The starting design is a 64-residue minibinder that lays one helix against a helical surface of its target, the SUKH-4 immunity protein of an Actinomycetes toxin-antitoxin system, or possibly one domain of it.

Target sequence: MANQQQLVDLFGAGNITCLDAEDRELFASAGIVADELFEVGLPDRLVGCFVLEPAAEPEAFDGVRATLDGDEVTLVTLGAPHPDSGLRYYLDPIDGQVVLAELNGGRPRLEVVNSTLGAFVDYLYRIGRFKAFRRDASEDLQADYKDLLIAYLTARDPLAYAQPDNWWPLAVDNL

Starting design: MIEVEIEETKEGYNIYLEMDVYNKSTGEYEYEKFEKFFPKEYGDYTIEELALMLIMYIESIFRN

Co-folded model of the target and the binder:
């Protein structure tokens, strides 16, 4: 599990956002377990994969009401894959999964992208490490590292890599 | 290019790594060989742990 210091070392201290004690109390009163948002944080951006503050609503950490399997639930917005995307990453507090969905537009499409918030943060961190490695690496080194990265990501969260057309395989392939 | 051989023993893993490393003095990549032992502390490594260990080892060599 990646920790806050690892994210700070990789992305820079000014580029990591953690929720504060006031937000922790709000989440606790709502029964939402999201320790990583308070103890680790999220990077401001990982080009090709994640942006914390997209151009439009919903914004990071907004609660969004949705109906899943007939039950009304409040999802926690985590960010978006791109600044102008209509898609958002959401934490589903019932199952602890991270989903990628476009809830506006009348026909919600939803993919579970990670089994847990911790896995989602690990993915951001490890993909970020790959991007840092490749800046100074030859194409052959990049390709070999990427193979090891995919092996790690698959073992870390098999659900994320279950199908070749899942979000994470597609996003990592386009790096 | 990265070439890896893993030798598992009762006590841990011998990692034999060969890869191109950038030599600042010459401005060229040089193919070098590395060897390191990683002890088992709490039993066998999972595939996740092995993959991470290799990634971290490669990073440590590349950054040095």
């Amino acid at each position: 599990m990646a920790n806050q210091q690892q994210l700070v070392d990789l992305f820079g201290a000014g580029n990591i956002t953690c929720l504060d004690a006031e937000d922790r109390e709000l989440f606790a009163s709502a029964g939402i377990v999201a320790d990583e948002l308070f103890e680790v944080g999220l990077p401001d951006r990982l080009v090709g994969c994640f942006v914390l503050e997209p151009a439009a609503e919903p914004e990071a950490f907004d609660g969004v009401r949705a109906t899943l399997d007939g039950d009304e639930v409040t999802l926690v917005t985590l960010g978006a894959p791109h600044p102008d995307s209509g898609l958002r990453y959401y934490l589903d507090p019932i199952d602890g999964q991270v989903v990628l969905a476009e809830l506006n537009g009348g026909r919600p499409r939803l993919e579970v992208v990670n089994s847990t918030l911790g896995a989602f943060v690990d993915y951001l961190y490890r993909i970020g490490r790959f991007k840092a490695f490749r800046r100074d690496a030859s194409e052959d080194l990049q390709a070999d590292y990427k193979d090891l990265l995919i092996a790690y990501l698959t073992a870390r969260d098999p659900l994320a890599y279950a199908q070749p057309d899942n979000w994470w395989p597609l996003a990592v392939d386009n790096l | 290019m990265i070439e890896v051989e893993i030798e598992e023993t009762k006590e841990g893993y011998n990692i034999y790594l060969e890869m191109d490393v950038y030599n600042k003095s010459t401005g060229e990549y040089e193919y070098e060989k590395f060897e390191k032992f990683f002890p088992k502390e709490y039993g066998d490594y999972t595939i996740e742990e092995l993959a991470l260990m290799l990634i971290m080892y490669i990073e440590s060599i590349f950054r040095n």

All structures and changes in binding described here come from computation, not measurement.

Along the binder's helix, Ala51 and Leu52 meet the target's Tyr152, Leu54 and Ile55 its Leu148, and Ile58 and Phe62 its Phe133. The binder's Glu48 and Glu59 form salt bridges with the target's Arg156 and Arg129, respectively, and Glu59 also hydrogen-bonds to its Tyr145. Outside the helix, the binder's Ile2 and Tyr29 reach the target's Asp144 and Asp136.

Each step makes replacements in the parent sequence, the best binder so far, and is judged against it.

## Step 1: positions 47, 54 and 58

I47K, L54P and I58F together give a poorer predicted binder. The pose changes, and none of these helix positions keeps a steady contact, so the target's Leu148 and Phe133 lose their partners at 54 and 58. The contacts do not reveal which replacement is responsible.

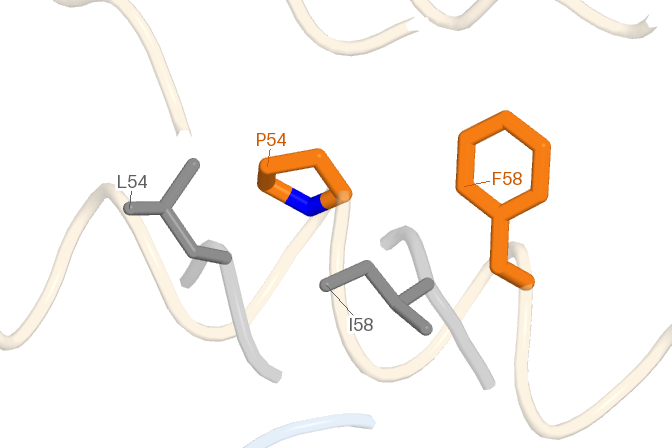
I58F and L54P, with the old binder laid onto the new pose; old side chains are gray, new ones orange and target residues blue, though none is close enough to draw here. The close-ups each come from a single predicted structure, whose polar contacts are dashed; some don't hold up in repeat predictions, and the text doesn't count them.

## Step 2: positions 55, 56 and 58

With I55V, M56E and I58F, the modelled interaction gets stronger. Where the binder's Ile58 reached only the target's Phe133, Phe58 also meets Leu141, Asp144, Tyr145 and Leu148, a largely nonpolar patch suited to a broad ring. Glu56 turns a glancing contact with the target's Arg126 into a salt bridge, while Val55 preserves the contacts of Ile55.

The binder's Tyr29 also shifts its hydrogen bond from the target's Asp136 to Asp140. The ring and the charge pair plausibly both help, although neither is tested alone. This variant becomes the parent sequence.

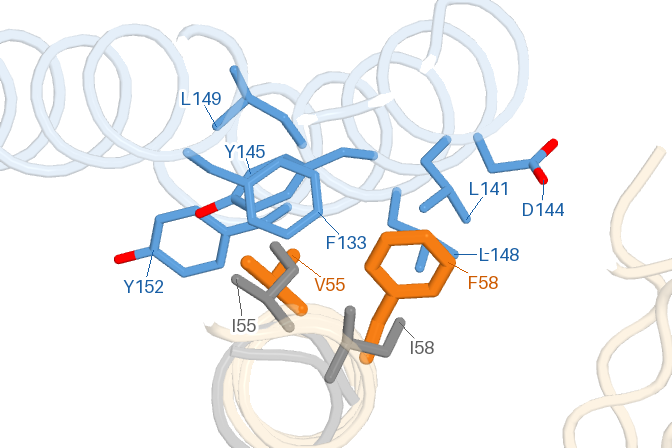
I58F and I55V among the target's Phe133, Leu141, Asp144, Tyr145 and Leu148.

## Step 3: positions 58 and 62

The pair F58Y and F62A is strongly disfavored by the calculation. Tyr58 hydrogen-bonds to the backbone of the target's Leu141 but leaves Phe133, and Ala62 retains Phe133 but no longer reaches Leu141. The pose shifts, and the binder's Tyr29 loses its hydrogen bond. The new polar contact apparently cannot repay the lost packing.

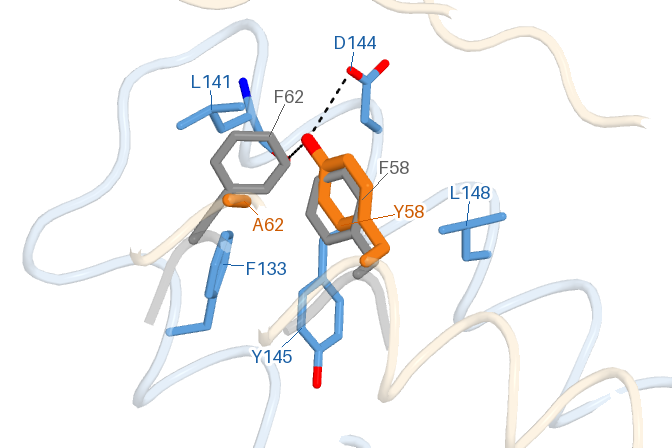
F58Y and F62A near the target's Phe133, Leu141 and Tyr145.

## Step 4: positions 2, 36, 55 and 59

I2F, K36F, V55L and E59Y make the design much less likely to bind, by the model. The pose shifts and no replaced position holds a steady contact, although strand position 36 had none before. Tyrosine lacks the charge with which the binder's Glu59 paired with the target's Arg129, one possible cause among several.

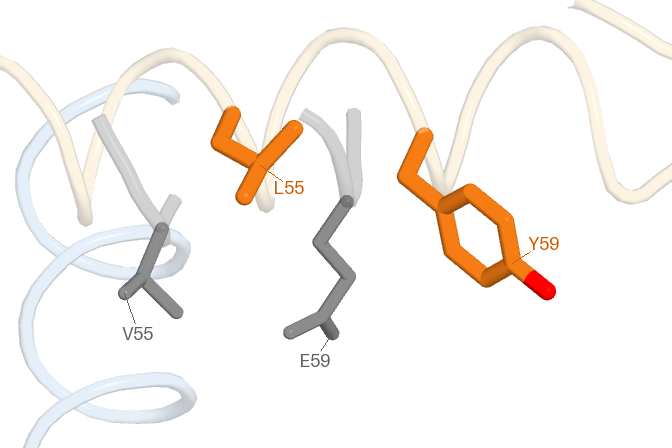
V55L and E59Y, with the old binder laid onto the new pose and no target residue close enough to draw.

## Step 5: positions 1, 55, 58 and 62

After M1Q, V55T, F58T and F62W, the modelled interaction is far weaker. The binder adopts another pose, with all these positions disengaged. The threonines put small, polar groups where nonpolar side chains covered the target's Tyr145 and Leu148, which probably weakens the hydrophobic center of the interface.

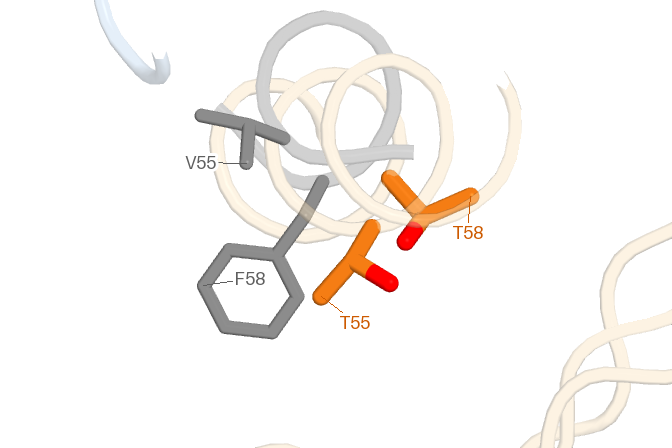
F58T and V55T, with the old binder laid onto the new pose and the target too distant to draw.

## Step 6: positions 47, 52, 55 and 56

Combining I47L, L52Y, V55A and E56Q yields a much poorer predicted binder. No reliable pose emerges, so only the parent's contacts can guide an explanation. Gln56 lacks the charge that paired with the target's Arg126, Ala55 offers less surface to its Tyr145 and Leu148, and Tyr52 may crowd its Tyr152.

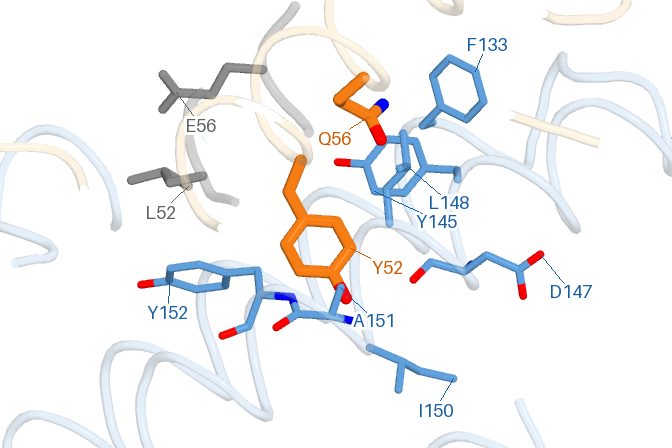
L52Y and E56Q laid onto the parent's pose, near the target's Tyr145, Leu148 and Tyr152.

## Step 7: positions 2 and 48

The calculation heavily disfavors I2T with E48A. It cannot place this binder with confidence. In the parent sequence, loop residue Ile2 rests against the target's Asp144 and Leu148, while Glu48 pairs with its Arg156. Shortening both side chains may loosen separate edges of the interface at once.

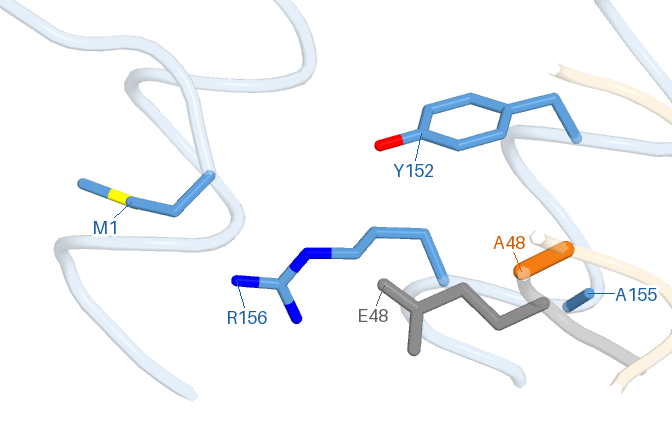
E48A beside the target's Tyr152, Ala155 and Arg156.

## Step 8: positions 2, 4 and 52

With I2Y, V4L and L52D, binding becomes far less likely, by the model. The pose is uncertain. The binder's Leu52 lay against the target's Arg126 and Tyr152, and a short, charged aspartate is probably a poor substitute beside that aromatic ring. The bulkier residues at 2 and 4, near the target's Leu148, could also contribute.

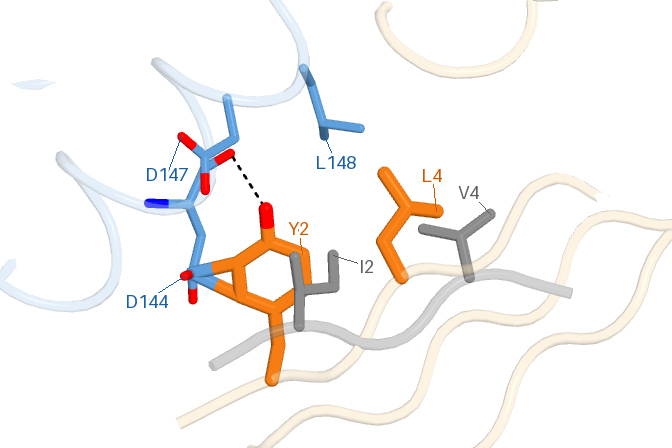
I2Y and V4L near the target's Asp144, Asp147 and Leu148.

## Step 9: positions 48, 51, 58 and 64

E48L, A51W, F58L and N64H produce a far poorer predicted binder. No dependable pose is available to inspect. Tryptophan may not fit where the binder's Ala51 meets the target's Tyr152, and the leucines remove both a salt-bridging charge and the broad ring at 58. The binder's Asn64 had no steady contact to lose.

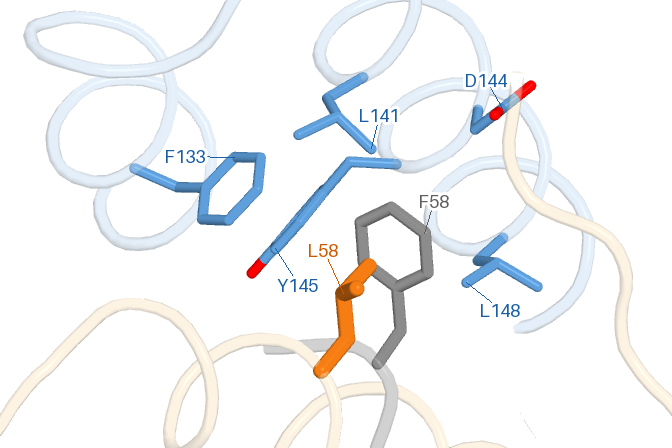
F58L among the target's Phe133, Leu141, Tyr145 and Leu148.

## Step 10: positions 52, 56, 58 and 62

The modelled interaction weakens sharply with L52V, E56G, F58Y and F62L. In a different pose, Val52 merely grazes the target's Ala155 and the other replaced positions lose their hold. As in step 3, both interface phenylalanines change together, and here glycine also removes the salt bridge to the target's Arg126.

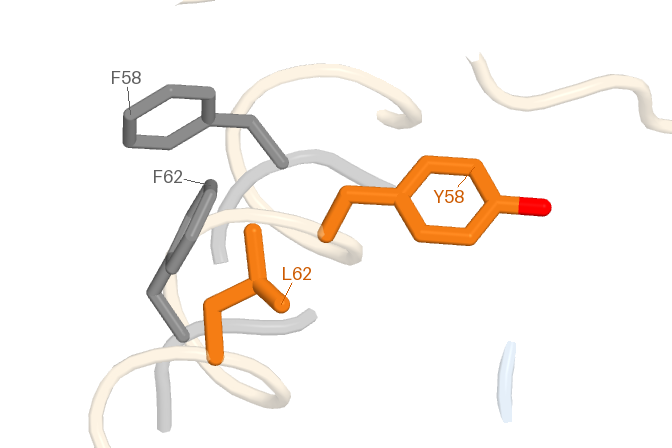
F58Y and F62L, with the old binder laid onto the new pose and no target residue near enough to draw.

## Step 11: positions 51 and 62

A51I with F62Y is strongly disfavored by the calculation. Locally, little seems amiss: Ile51 adds the target's Ala151 to its contact with Tyr152, and Tyr62 keeps Phe133 and Leu141. Elsewhere in the binder, however, Glu48 loses its salt bridge, Tyr29 its hydrogen bond, and Phe58 its contact with the target's Leu141. Added bulk may be disturbing how the helix sits.

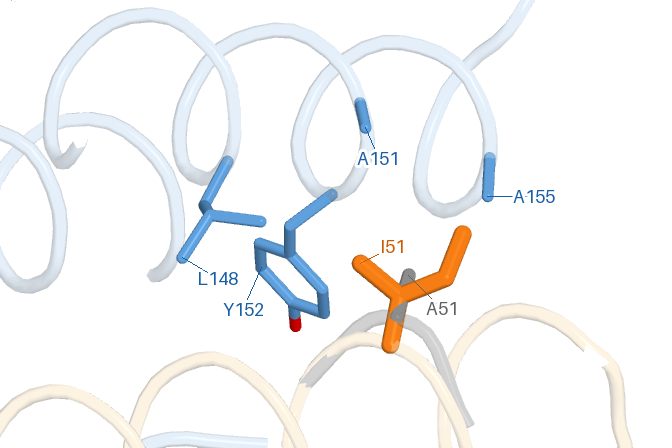
A51I beside the target's Leu148, Ala151, Tyr152 and Ala155.

## Step 12: positions 48, 58 and 59

A binder carrying E48M, F58A and E59L is much less likely to bind, by the model. Its placement is unresolved. The replacements remove the acidic partners of the target's Arg156 and Arg129 and reduce the binder's Phe58 to a methyl side chain, probably costing both charge pairing and packing.

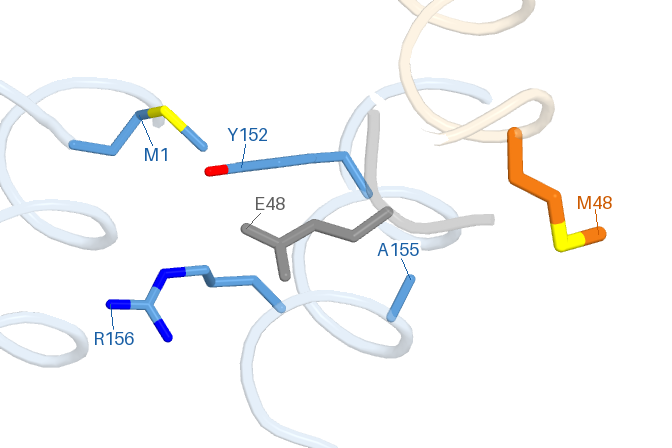
E48M laid onto the parent's pose, near the target's Tyr152, Ala155 and Arg156.

## Step 13: positions 2, 51, 58 and 59

I2L, A51G, F58K and E59P leave the modelled interaction far weaker. The binder moves to another pose in which none of these positions makes steady contact. Lys58 brings charge to a mostly nonpolar patch, and Pro59 can neither pair with the target's Arg129 nor hydrogen-bond to its Tyr145 as glutamate did. Either could explain the loss.

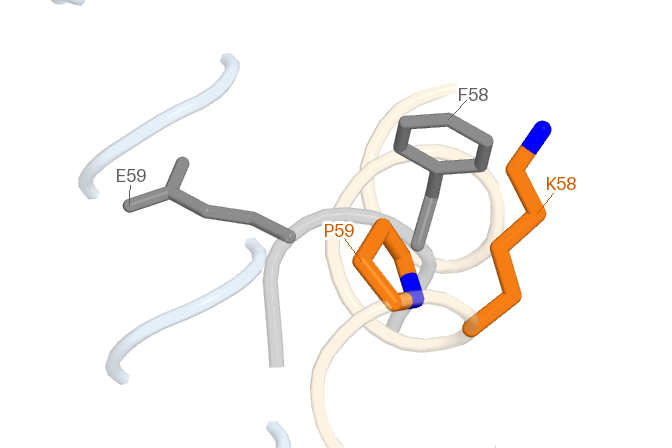
F58K and E59P, with the old binder laid onto the new pose and the target out of drawing range.

## Step 14: positions 2 and 55

I2L and V55I leave predicted binding about the same. Leu2 still lies against the target's Asp144 and Leu148, though the backbone hydrogen bond to Asp144 is gone. Ile55 keeps the target's Tyr145 and Leu148 and adds Tyr152. Both positions seem to tolerate these similar aliphatic residues, which suggests that valine was not the main gain in step 2. The parent sequence stays.

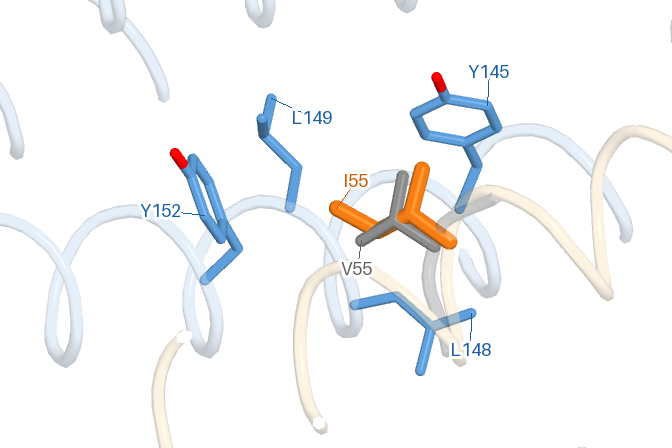
V55I near the target's Tyr145, Leu148, Leu149 and Tyr152.

## Step 15: positions 19 and 47

M19L with I47K gives a better predicted binder. Leu19, on a strand, now brushes the target's Leu141 and Asp144, where methionine made no steady contact. Lys47 only skims the target's Ala155, as isoleucine did, and the binder's Glu48 regains a contact with its Tyr152. These small changes do not clearly explain the gain, though lysine may better suit the interface's edge. Both replacements are carried forward.

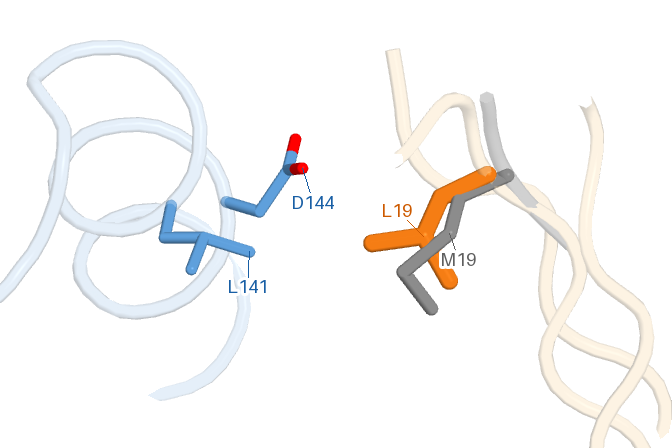
M19L beside the target's Leu141 and Asp144.

## Step 16: positions 1, 8, 53 and 54

The calculation favors M1S, E8D, M53L and L54P, and this variant becomes the parent sequence. The contacts offer no explanation. Ser1 and Pro54 lightly touch the target's Asp144 and Leu148, respectively, like their predecessors, while positions 8 and 53 stay out of contact. The binder's Glu48 even loses its salt bridge and its contact with the target's Tyr152.

Proline usually strains a helix, yet is accommodated here. Every replacement from step 1 is now in the parent sequence, showing how much an outcome depends on context.

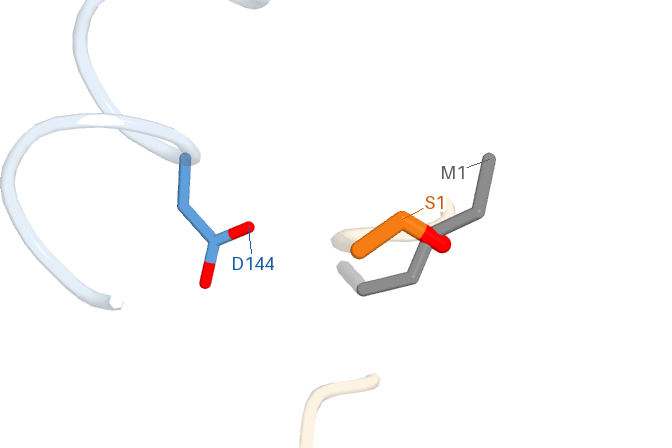
M1S next to the target's Asp144.

## Step 17: positions 19 and 51

With L19Y and A51I, the design is a much poorer predicted binder. Contacts nevertheless grow: Tyr19 settles against the target's Leu141, and Ile51 reaches its Ala151 and Ala155 as well as Tyr152. A51I also featured in the large loss at step 11, which suggests crowding at this position, although it is never tested alone.

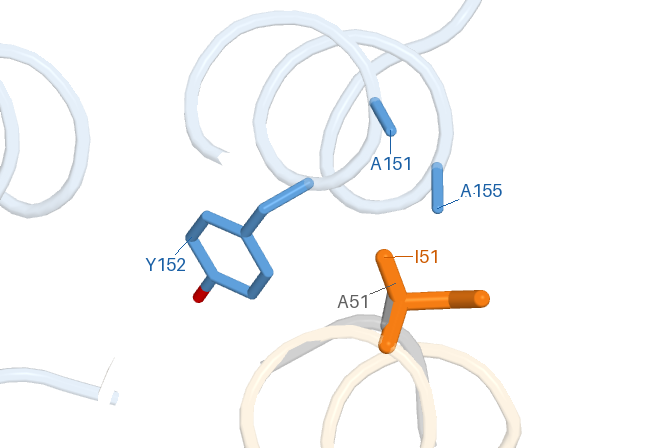
A51I against the target's Ala151, Tyr152 and Ala155.

## Step 18: positions 1, 51, 59 and 62

S1E, A51V, E59P and F62I make binding far less likely, by the model. No trustworthy pose is found. The variant enlarges Ala51, discards the partner of the target's Arg129 and Tyr145, and removes a ring from beside its Phe133 and Leu141. Any of these might account for the decline.

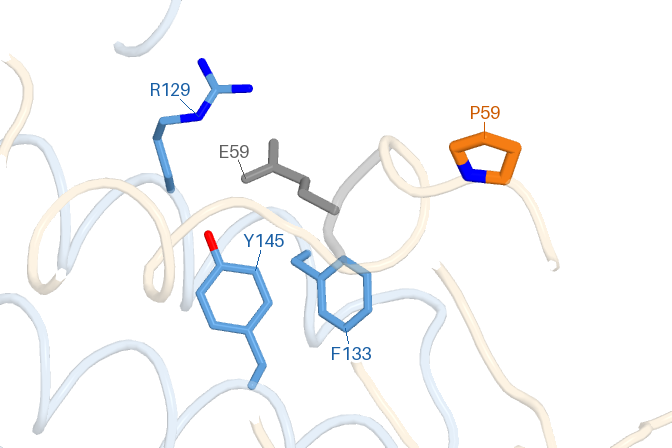
E59P laid onto the parent's pose, near the target's Arg129, Phe133 and Tyr145.

## What the predictions favor

The best design is the one from step 16, which also carries the replacements of steps 2 and 15. It is a far better predicted binder than the starting design, and its interface is modelled with confidence.

Final design: SIEVEIEDTKEGYNIYLELDVYNKSTGEYEYEKFEKFFPKEYGDYTKEELALLPVEYFESIFRN

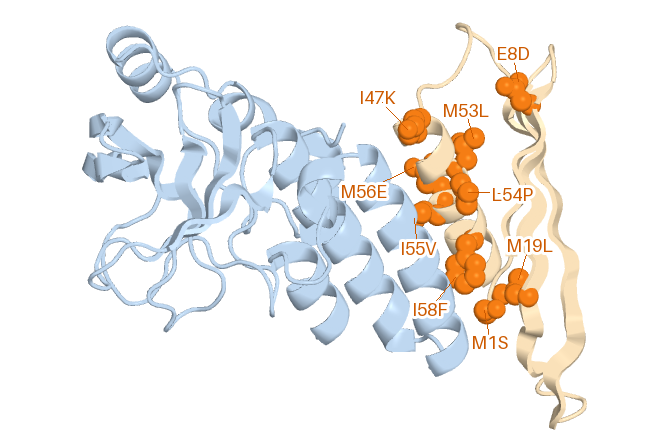
The final complex, with the target pale blue, the binder pale orange and side chains that differ from the start as orange spheres.

Because replacements came in groups, single-position preferences remain inferences. The predictions favor a helix with phenylalanines at 58 and 62, covering the patch around the target's Phe133 and Leu141, and valine or isoleucine at 55 against its Tyr145 and Leu148. The target's Tyr152 appears best served by a small alanine at binder position 51 and leucine at 52.

Around this nonpolar center, the favored binder places Glu56 opposite the target's Arg126, and Glu59 opposite its Arg129 and Tyr145. The binder's Glu48 stays against the target's Arg156, although that salt bridge seems dispensable. Isoleucine or leucine at binder position 2 and the hydrogen bond from Tyr29 to the target's Asp140 complete the rim.

The predictions argue against enlarging position 51, putting small or polar residues at 55 or 58, replacing either interface phenylalanine, or removing the charges at 56 and 59. Extra contacts are not enough to raise predicted binding, and the favored designs all keep the aromatic center and these flanking charge pairs intact.